The binder covers a patch of a bacterial SnoaL-like domain-containing protein made up of several loops, the side of a helix and short stretches of strand. It is a 75-residue minibinder that meets this surface with two helices.

Target sequence: MSLEEKIVSAVHTYLASFERKDLDAIIDLYADDCWIEDPVGSDRKVGKPALREFYQIAMDAGAKGTLESEIRVAGNEAAFAFCIEIETKKGPMTINPIDVMTFNEEGKITSMRAFFGPRNQRMV

Starting binder: MDLKEEDKEDLKELIKAYDIYQDEFEKSAKKLQKLLKSGNASDKELEEEKKDFMEAMFLFMNYAENIKVELKKMQ

Structure prediction before any mutation:
Amino acid sequence: MSLEEKIVSAVHTYLASFERKDLDAIIDLYADDCWIEDPVGSDRKVGKPALREFYQIAMDAGAKGTLESEIRVAGNEAAFAFCIEIETKKGPMTINPIDVMTFNEEGKITSMRAFFGPRNQRMV
Amino acid sequence: MDLKEEDKEDLKELIKAYDIYQDEFEKSAKKLQKLLKSGNASDKELEEEKKDFMEAMFLFMNYAENIKVELKKMQ
């Protein structure tokens, strides 16, 4: 597979892993020397152990991810809009980020930044 | 602290959401504690309460993080 095909595949696996609660699948998308900012402006979470904790909480909350745009790939980077939805007792809650990811030559995520702020999330 | 009016409204909404989910988290924690003390909770009851707890925890953590980001803008 080309790097672009690996990147597109990784983004689809990333989003699908939430509903499947497949923590290993989402962590295996990352390089060992990875970090995330979620949301952008927050303290970075660095390395797979920190990411496991982060994604486990989202999966235990019942988060579902749905792609809302085409996946834009340029070089070793990708950007895409998506929705995270959680069905709570008080109704659905959504976050609508744009993720920007960087990848190494093996197609593993080296960084992820989730662009969303106060107006990109809704409690219904 | 020097806040624009728009930033003040954003922060107010984040704090309202944070307060809602902090309250839900506390309620969920108390219910879980009662179920464990009763000695009669089924596995299904515990799993349902764990889910509620994790939902509330995720959401109040999300809003707390957003509040932190907004407060950093004041510096």

All structures and binding effects here come from computation, not experiment. Substitutions are always in the binder, and each trial is made on, and compared with, the best design so far.

Problem: How does the Asp10Leu variant bind compared with the starting design?

Solution: It is predicted to bind more weakly. Asp10, in the first helix, rests on the target's Pro118 and forms a salt bridge with its Arg119. Leucine keeps the proline contact but has no charge to offer arginine, which probably explains the loss, though the binder's Ile20 also loses its contacts. Asp10 stays.

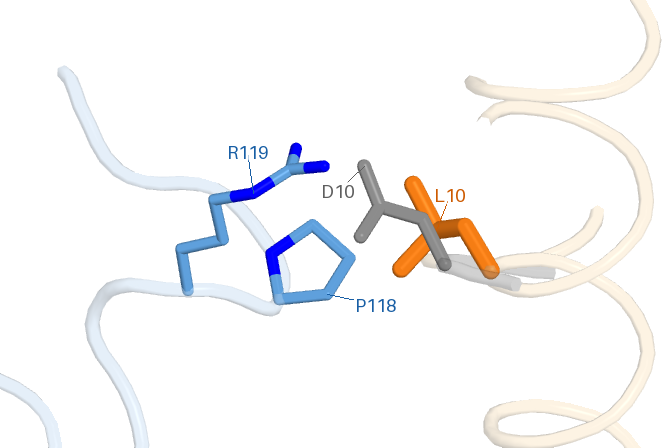
Asp10Leu beside the target's Pro118 and Arg119, with the old side chain gray, the new one orange and target residues blue. Throughout, dashed lines are the polar contacts of just the one model drawn; the description keeps to bonds found in a majority of the models.

Problem: Should we worry that Met57His might wreck binding?

Solution: No, it seems to leave predicted binding alone. In the second helix, either side chain lies against the target's Ile57, although the binder's Met54 loses touch with that isoleucine. With nothing gained, Met57 remains.

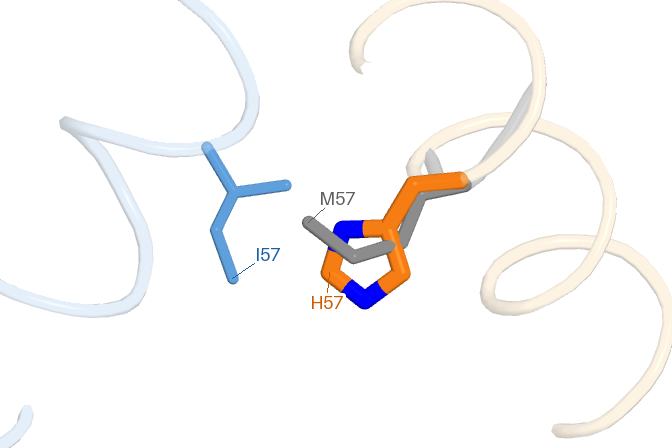
Met57His beside the target's Ile57.

Problem: Does Lys51Gln reduce affinity for the target?

Solution: No, predicted affinity increases. Lys51, in the second helix, only grazes the target's Glu87, whereas glutamine hydrogen-bonds to the backbone of the target's Ala61. A well-placed neutral amide seems more useful than a loosely engaged charge, though contacts around the target's Met123 also rearrange. Gln51 is carried forward.

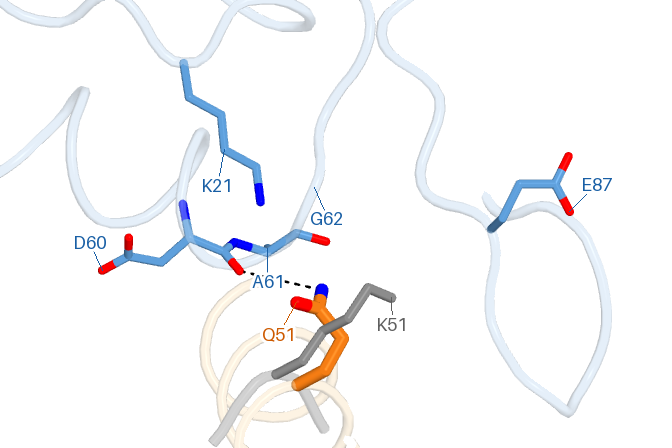
Lys51Gln with the target's Lys21, Asp60, Ala61, Gly62 and Glu87.

Problem: How does a variant with both Met54Tyr and Leu59Trp compare with the best design so far?

Solution: It is predicted to bind more tightly. Both positions lie in the second helix. Tyr54 leans on the target's Asp60, as methionine did. Leu59 touched only the target's Met93, while tryptophan also reaches Ile86, Thr94 and Ile95. A broad ring suits that largely nonpolar strand surface, but this trial cannot divide the credit. Both substitutions are kept.

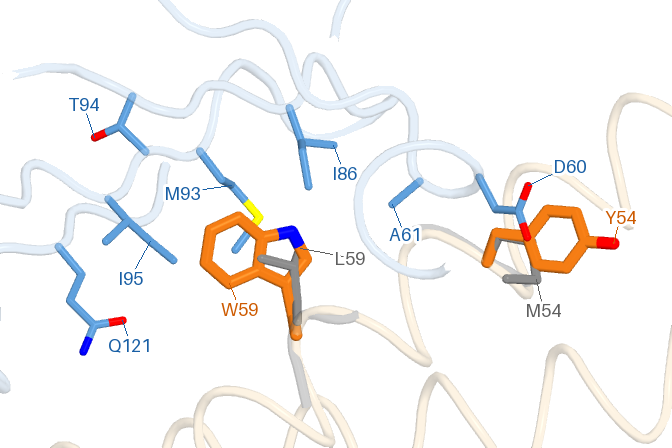
Met54Tyr and Leu59Trp with the target's Asp60, Ala61, Ile86, Met93, Thr94, Ile95 and Gln121.

Problem: Is there reason to fear that Asn62Gln harms binding?

Solution: Yes, binding is predicted to worsen greatly. Asn62, in the second helix, hydrogen-bonds to the target's Gln121. Glutamine keeps that bond and adds contact with the target's Ile95 and Phe116, but the binder's Asp10 and Glu70 both come off the target's Pro118. The longer side chain may be prying the surfaces apart. Asn62 stays.

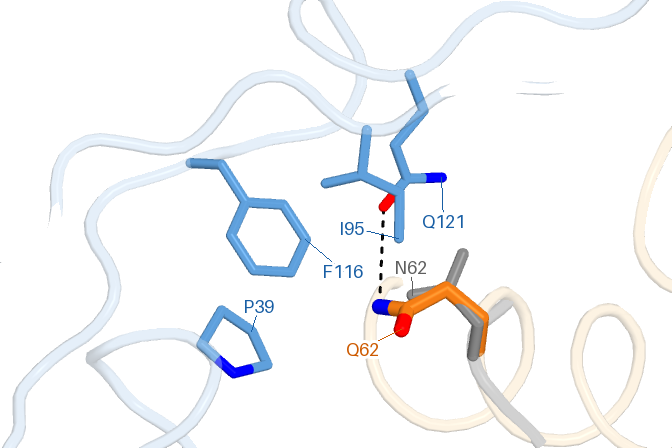
Asn62Gln with the target's Pro39, Ile95, Phe116 and Gln121.

Problem: Does Asn66His lower affinity?

Solution: Yes, predicted affinity falls sharply. Asn66, a helical turn beyond Asn62, also hydrogen-bonds to the target's Gln121. Histidine preserves the bond and presses against the target's Pro39, Phe116 and Gly117, while the binder's Trp59 loses the target's Thr94. The ring may crowd a spot that fits a small amide, so Asn66 is retained.

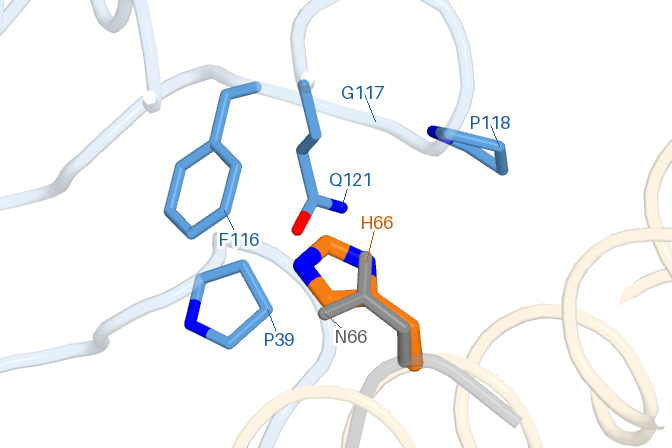
Asn66His with the target's Pro39, Phe116, Gly117, Pro118 and Gln121.

Problem: How does the Leu14Tyr variant compare in binding?

Solution: It is predicted to bind far more weakly. Leu14, in the first helix, sits against the target's Pro118. Tyrosine does too, and adds a hydrogen bond to the target's Gln121, but the binder's Glu70 parts from the proline. The extra bulk plausibly costs more than the new bond repays. Leu14 stays.

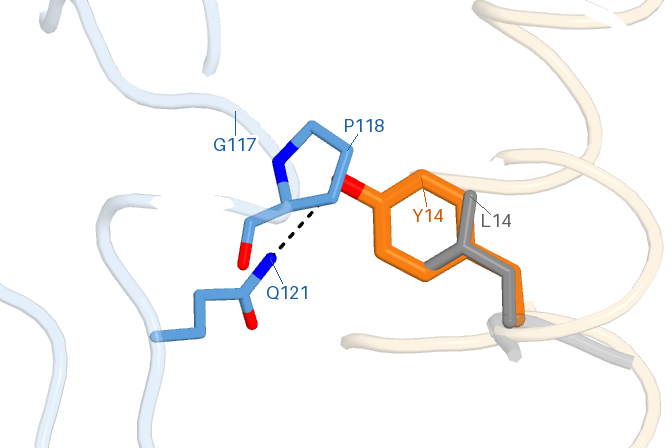
Leu14Tyr with the target's Gly117, Pro118 and Gln121.

Problem: Should Tyr63Asn worry us?

Solution: Yes, binding is expected to suffer. Tyr63, in the second helix, lays its ring on the target's Met123, whereas the short, polar asparagine makes no lasting contact. The binder's Trp59 picks up Met123, apparently without making up the difference. Tyr63 is kept.

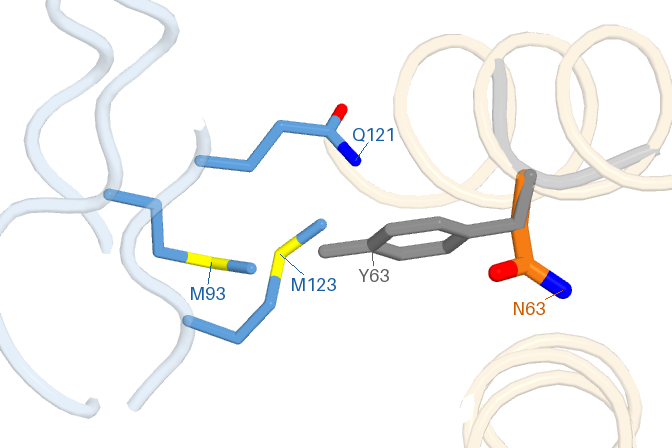
Tyr63Asn with the target's Met93, Gln121 and Met123.

Problem: Does Tyr54Met, which restores the original residue, reduce affinity?

Solution: Yes, computed affinity drops steeply. Both side chains touch the target's Asp60, and the only contact lost is between the binder's Glu55 and the target's Thr88, which hardly explains so large an effect. The reversal does show that tyrosine matters when Trp59 is present, and Tyr54 stays.

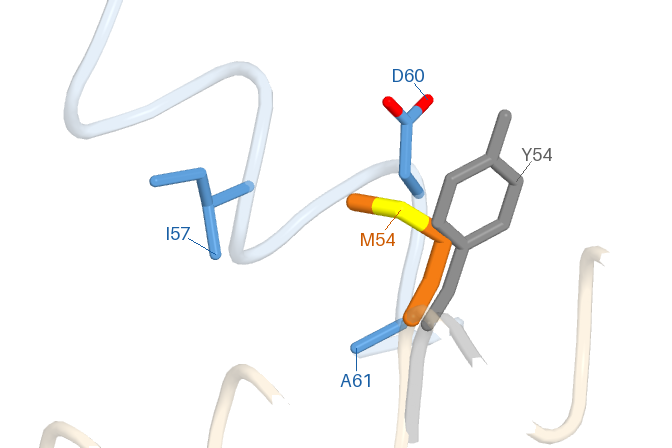
Tyr54Met with the target's Ile57, Asp60 and Ala61.

Problem: How does the Glu6Asp variant bind relative to the best design so far?

Solution: It is predicted to bind about equally well. Early in the first helix, either acid forms a salt bridge with the target's Arg119, and aspartate also nestles against it. The flexible arginine presumably accommodates both lengths. Glu6 remains.

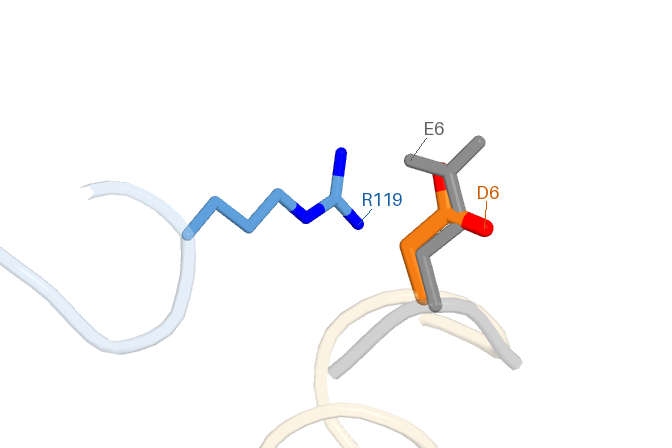
Glu6Asp beside the target's Arg119.

Problem: Might Tyr21Gly wreck binding?

Solution: Yes, binding is predicted to become much worse. Tyr21, in the first helix, rests on the target's Met93. With glycine, the binder cannot be placed reliably on the target, so its contacts are uncertain. Glycine removes the ring and tends to destabilize helices, and either effect could contribute. Tyr21 stays.

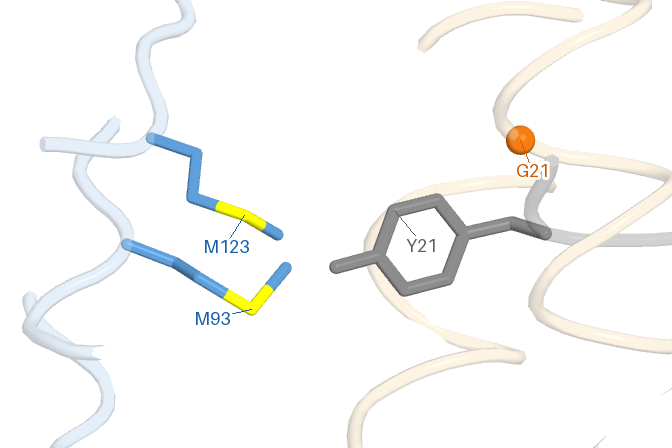
Tyr21Gly with the target's Met93 and Met123.

Problem: Do Glu55Ala and Asn66His together reduce affinity?

Solution: Yes, predicted affinity decreases. Glu55, in the second helix, lies against the target's Thr88, while alanine merely brushes that area. His66 again keeps the bond to the target's Gln121 and presses on Pro39, Phe116 and Gly117, and the binder's Tyr63 loses the target's Met123. The setback is milder than with histidine alone, for no clear reason in the contacts. Neither substitution is kept.

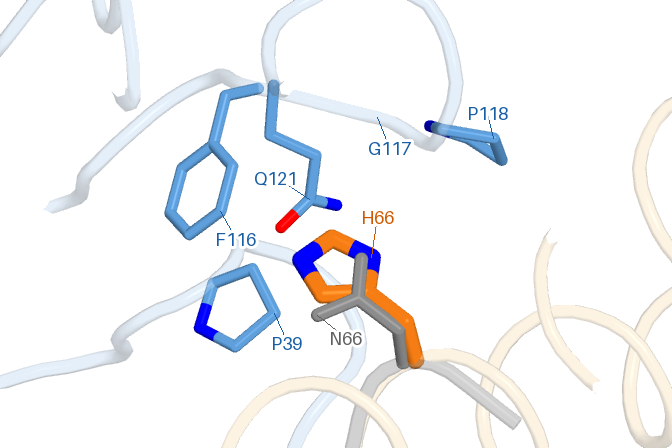
Asn66His, from the pair with Glu55Ala, beside the target's Pro39, Phe116, Gly117, Pro118 and Gln121.

Problem: How does a variant combining Asn66His with Lys72Arg fare?

Solution: It is predicted to bind more weakly. Near the end of the second helix, Arg72 reproduces lysine's hydrogen bond to the target's Gly41 backbone and its salt bridge with Asp43. His66 makes the same contacts as before and is the likelier cause, although this loss too is smaller than with histidine alone. Both are set aside.

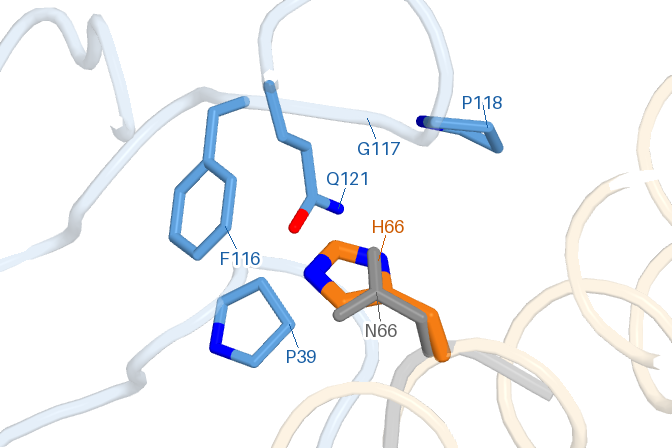
Asn66His, from the pair with Lys72Arg, beside the target's Pro39, Phe116, Gly117, Pro118 and Gln121.

Problem: Should we be concerned about Glu65Arg together with Asn66Tyr?

Solution: Yes, modelled binding worsens. Glu65 touches the target's Ser42. Arginine instead hydrogen-bonds to the target's Asp38 backbone and lies on its Phe54, but brings positive charge close to its Lys45. Tyr66 gives up the bond to the target's Gln121 for contact with Gly117 and Pro118, and the binder's Glu6 and Asp10 lose their salt bridges with the target's Arg119. Repulsion, crowding or both may be responsible, and neither substitution is adopted.

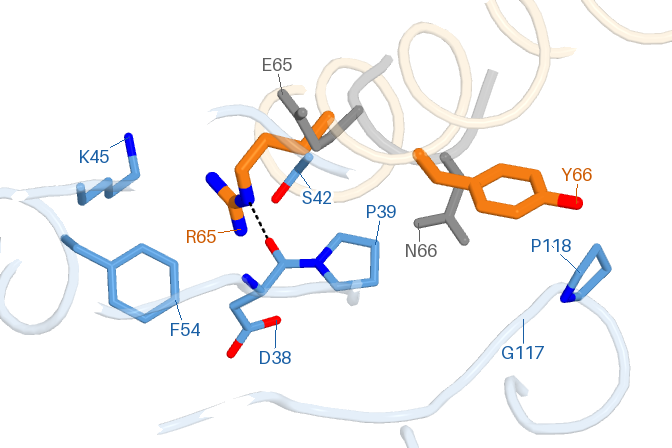
Glu65Arg and Asn66Tyr with the target's Asp38, Pro39, Ser42, Lys45, Phe54, Gly117 and Pro118.

Problem: Does Tyr21Trp cost the binder affinity?

Solution: No, predicted affinity rises. Tryptophan keeps tyrosine's contact with the target's Met93 and extends to Thr88 and Lys90, whose long carbon chain can lie along a ring. The binder's Ile20 also meets Lys90, and its Tyr63 gains a hydrogen bond to the target's Arg122 backbone. These gains seem to outweigh the binder's Lys31 approaching the like-charged Lys89 of the target. Trp21 is carried forward.

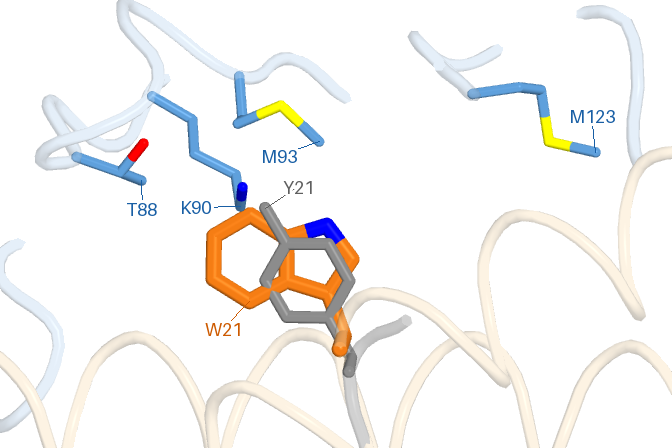
Tyr21Trp with the target's Thr88, Lys90, Met93 and Met123.

Problem: How does Lys72Arg on its own compare with the best design so far?

Solution: Predicted binding is about the same. Both basic side chains hydrogen-bond to the target's Gly41 backbone and pair with its Asp43, so either appears to serve. Lys72 stays.

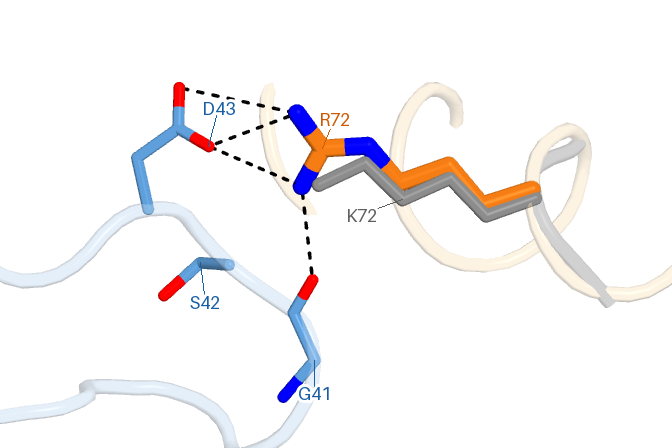
Lys72Arg with the target's Gly41, Ser42 and Asp43.

The best design overall carries Tyr21Trp, Lys51Gln, Met54Tyr and Leu59Trp. It has a confidently modelled interface and is predicted to bind far better than the starting design.

Final binder: MDLKEEDKEDLKELIKAYDIWQDEFEKSAKKLQKLLKSGNASDKELEEEKQDFYEAMFWFMNYAENIKVELKKMQ

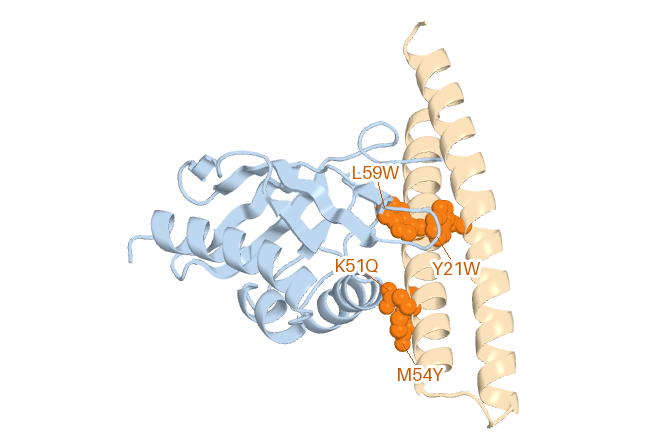
The final complex, with the target pale blue, the binder pale orange and side chains that differ from the start as orange spheres.

What, then, does this target want? The predictions favor large aromatic side chains around its Met93 and Met123: the binder's Trp21, Tyr63 and Trp59, the last adopted only as part of a pair. Beside the target's helix they favor Tyr54 against Asp60 and Gln51 bonded to the Ala61 backbone. The binder's Phe58, never varied, spans that helix and the neighboring strands.

Toward the ends of the binder, the favored design pairs opposite charges: Asp10 and either acid at position 6 face the target's Arg119, and lysine or arginine at position 72 faces its Asp43. Around the target's Pro118 and Gln121, the predictions favor keeping the binder's Leu14, Asn62 and Asn66, since every larger replacement tried fares worse, even when it adds contacts. They also argue against removing the charge at binder position 10 or the rings at positions 21, 54 and 63.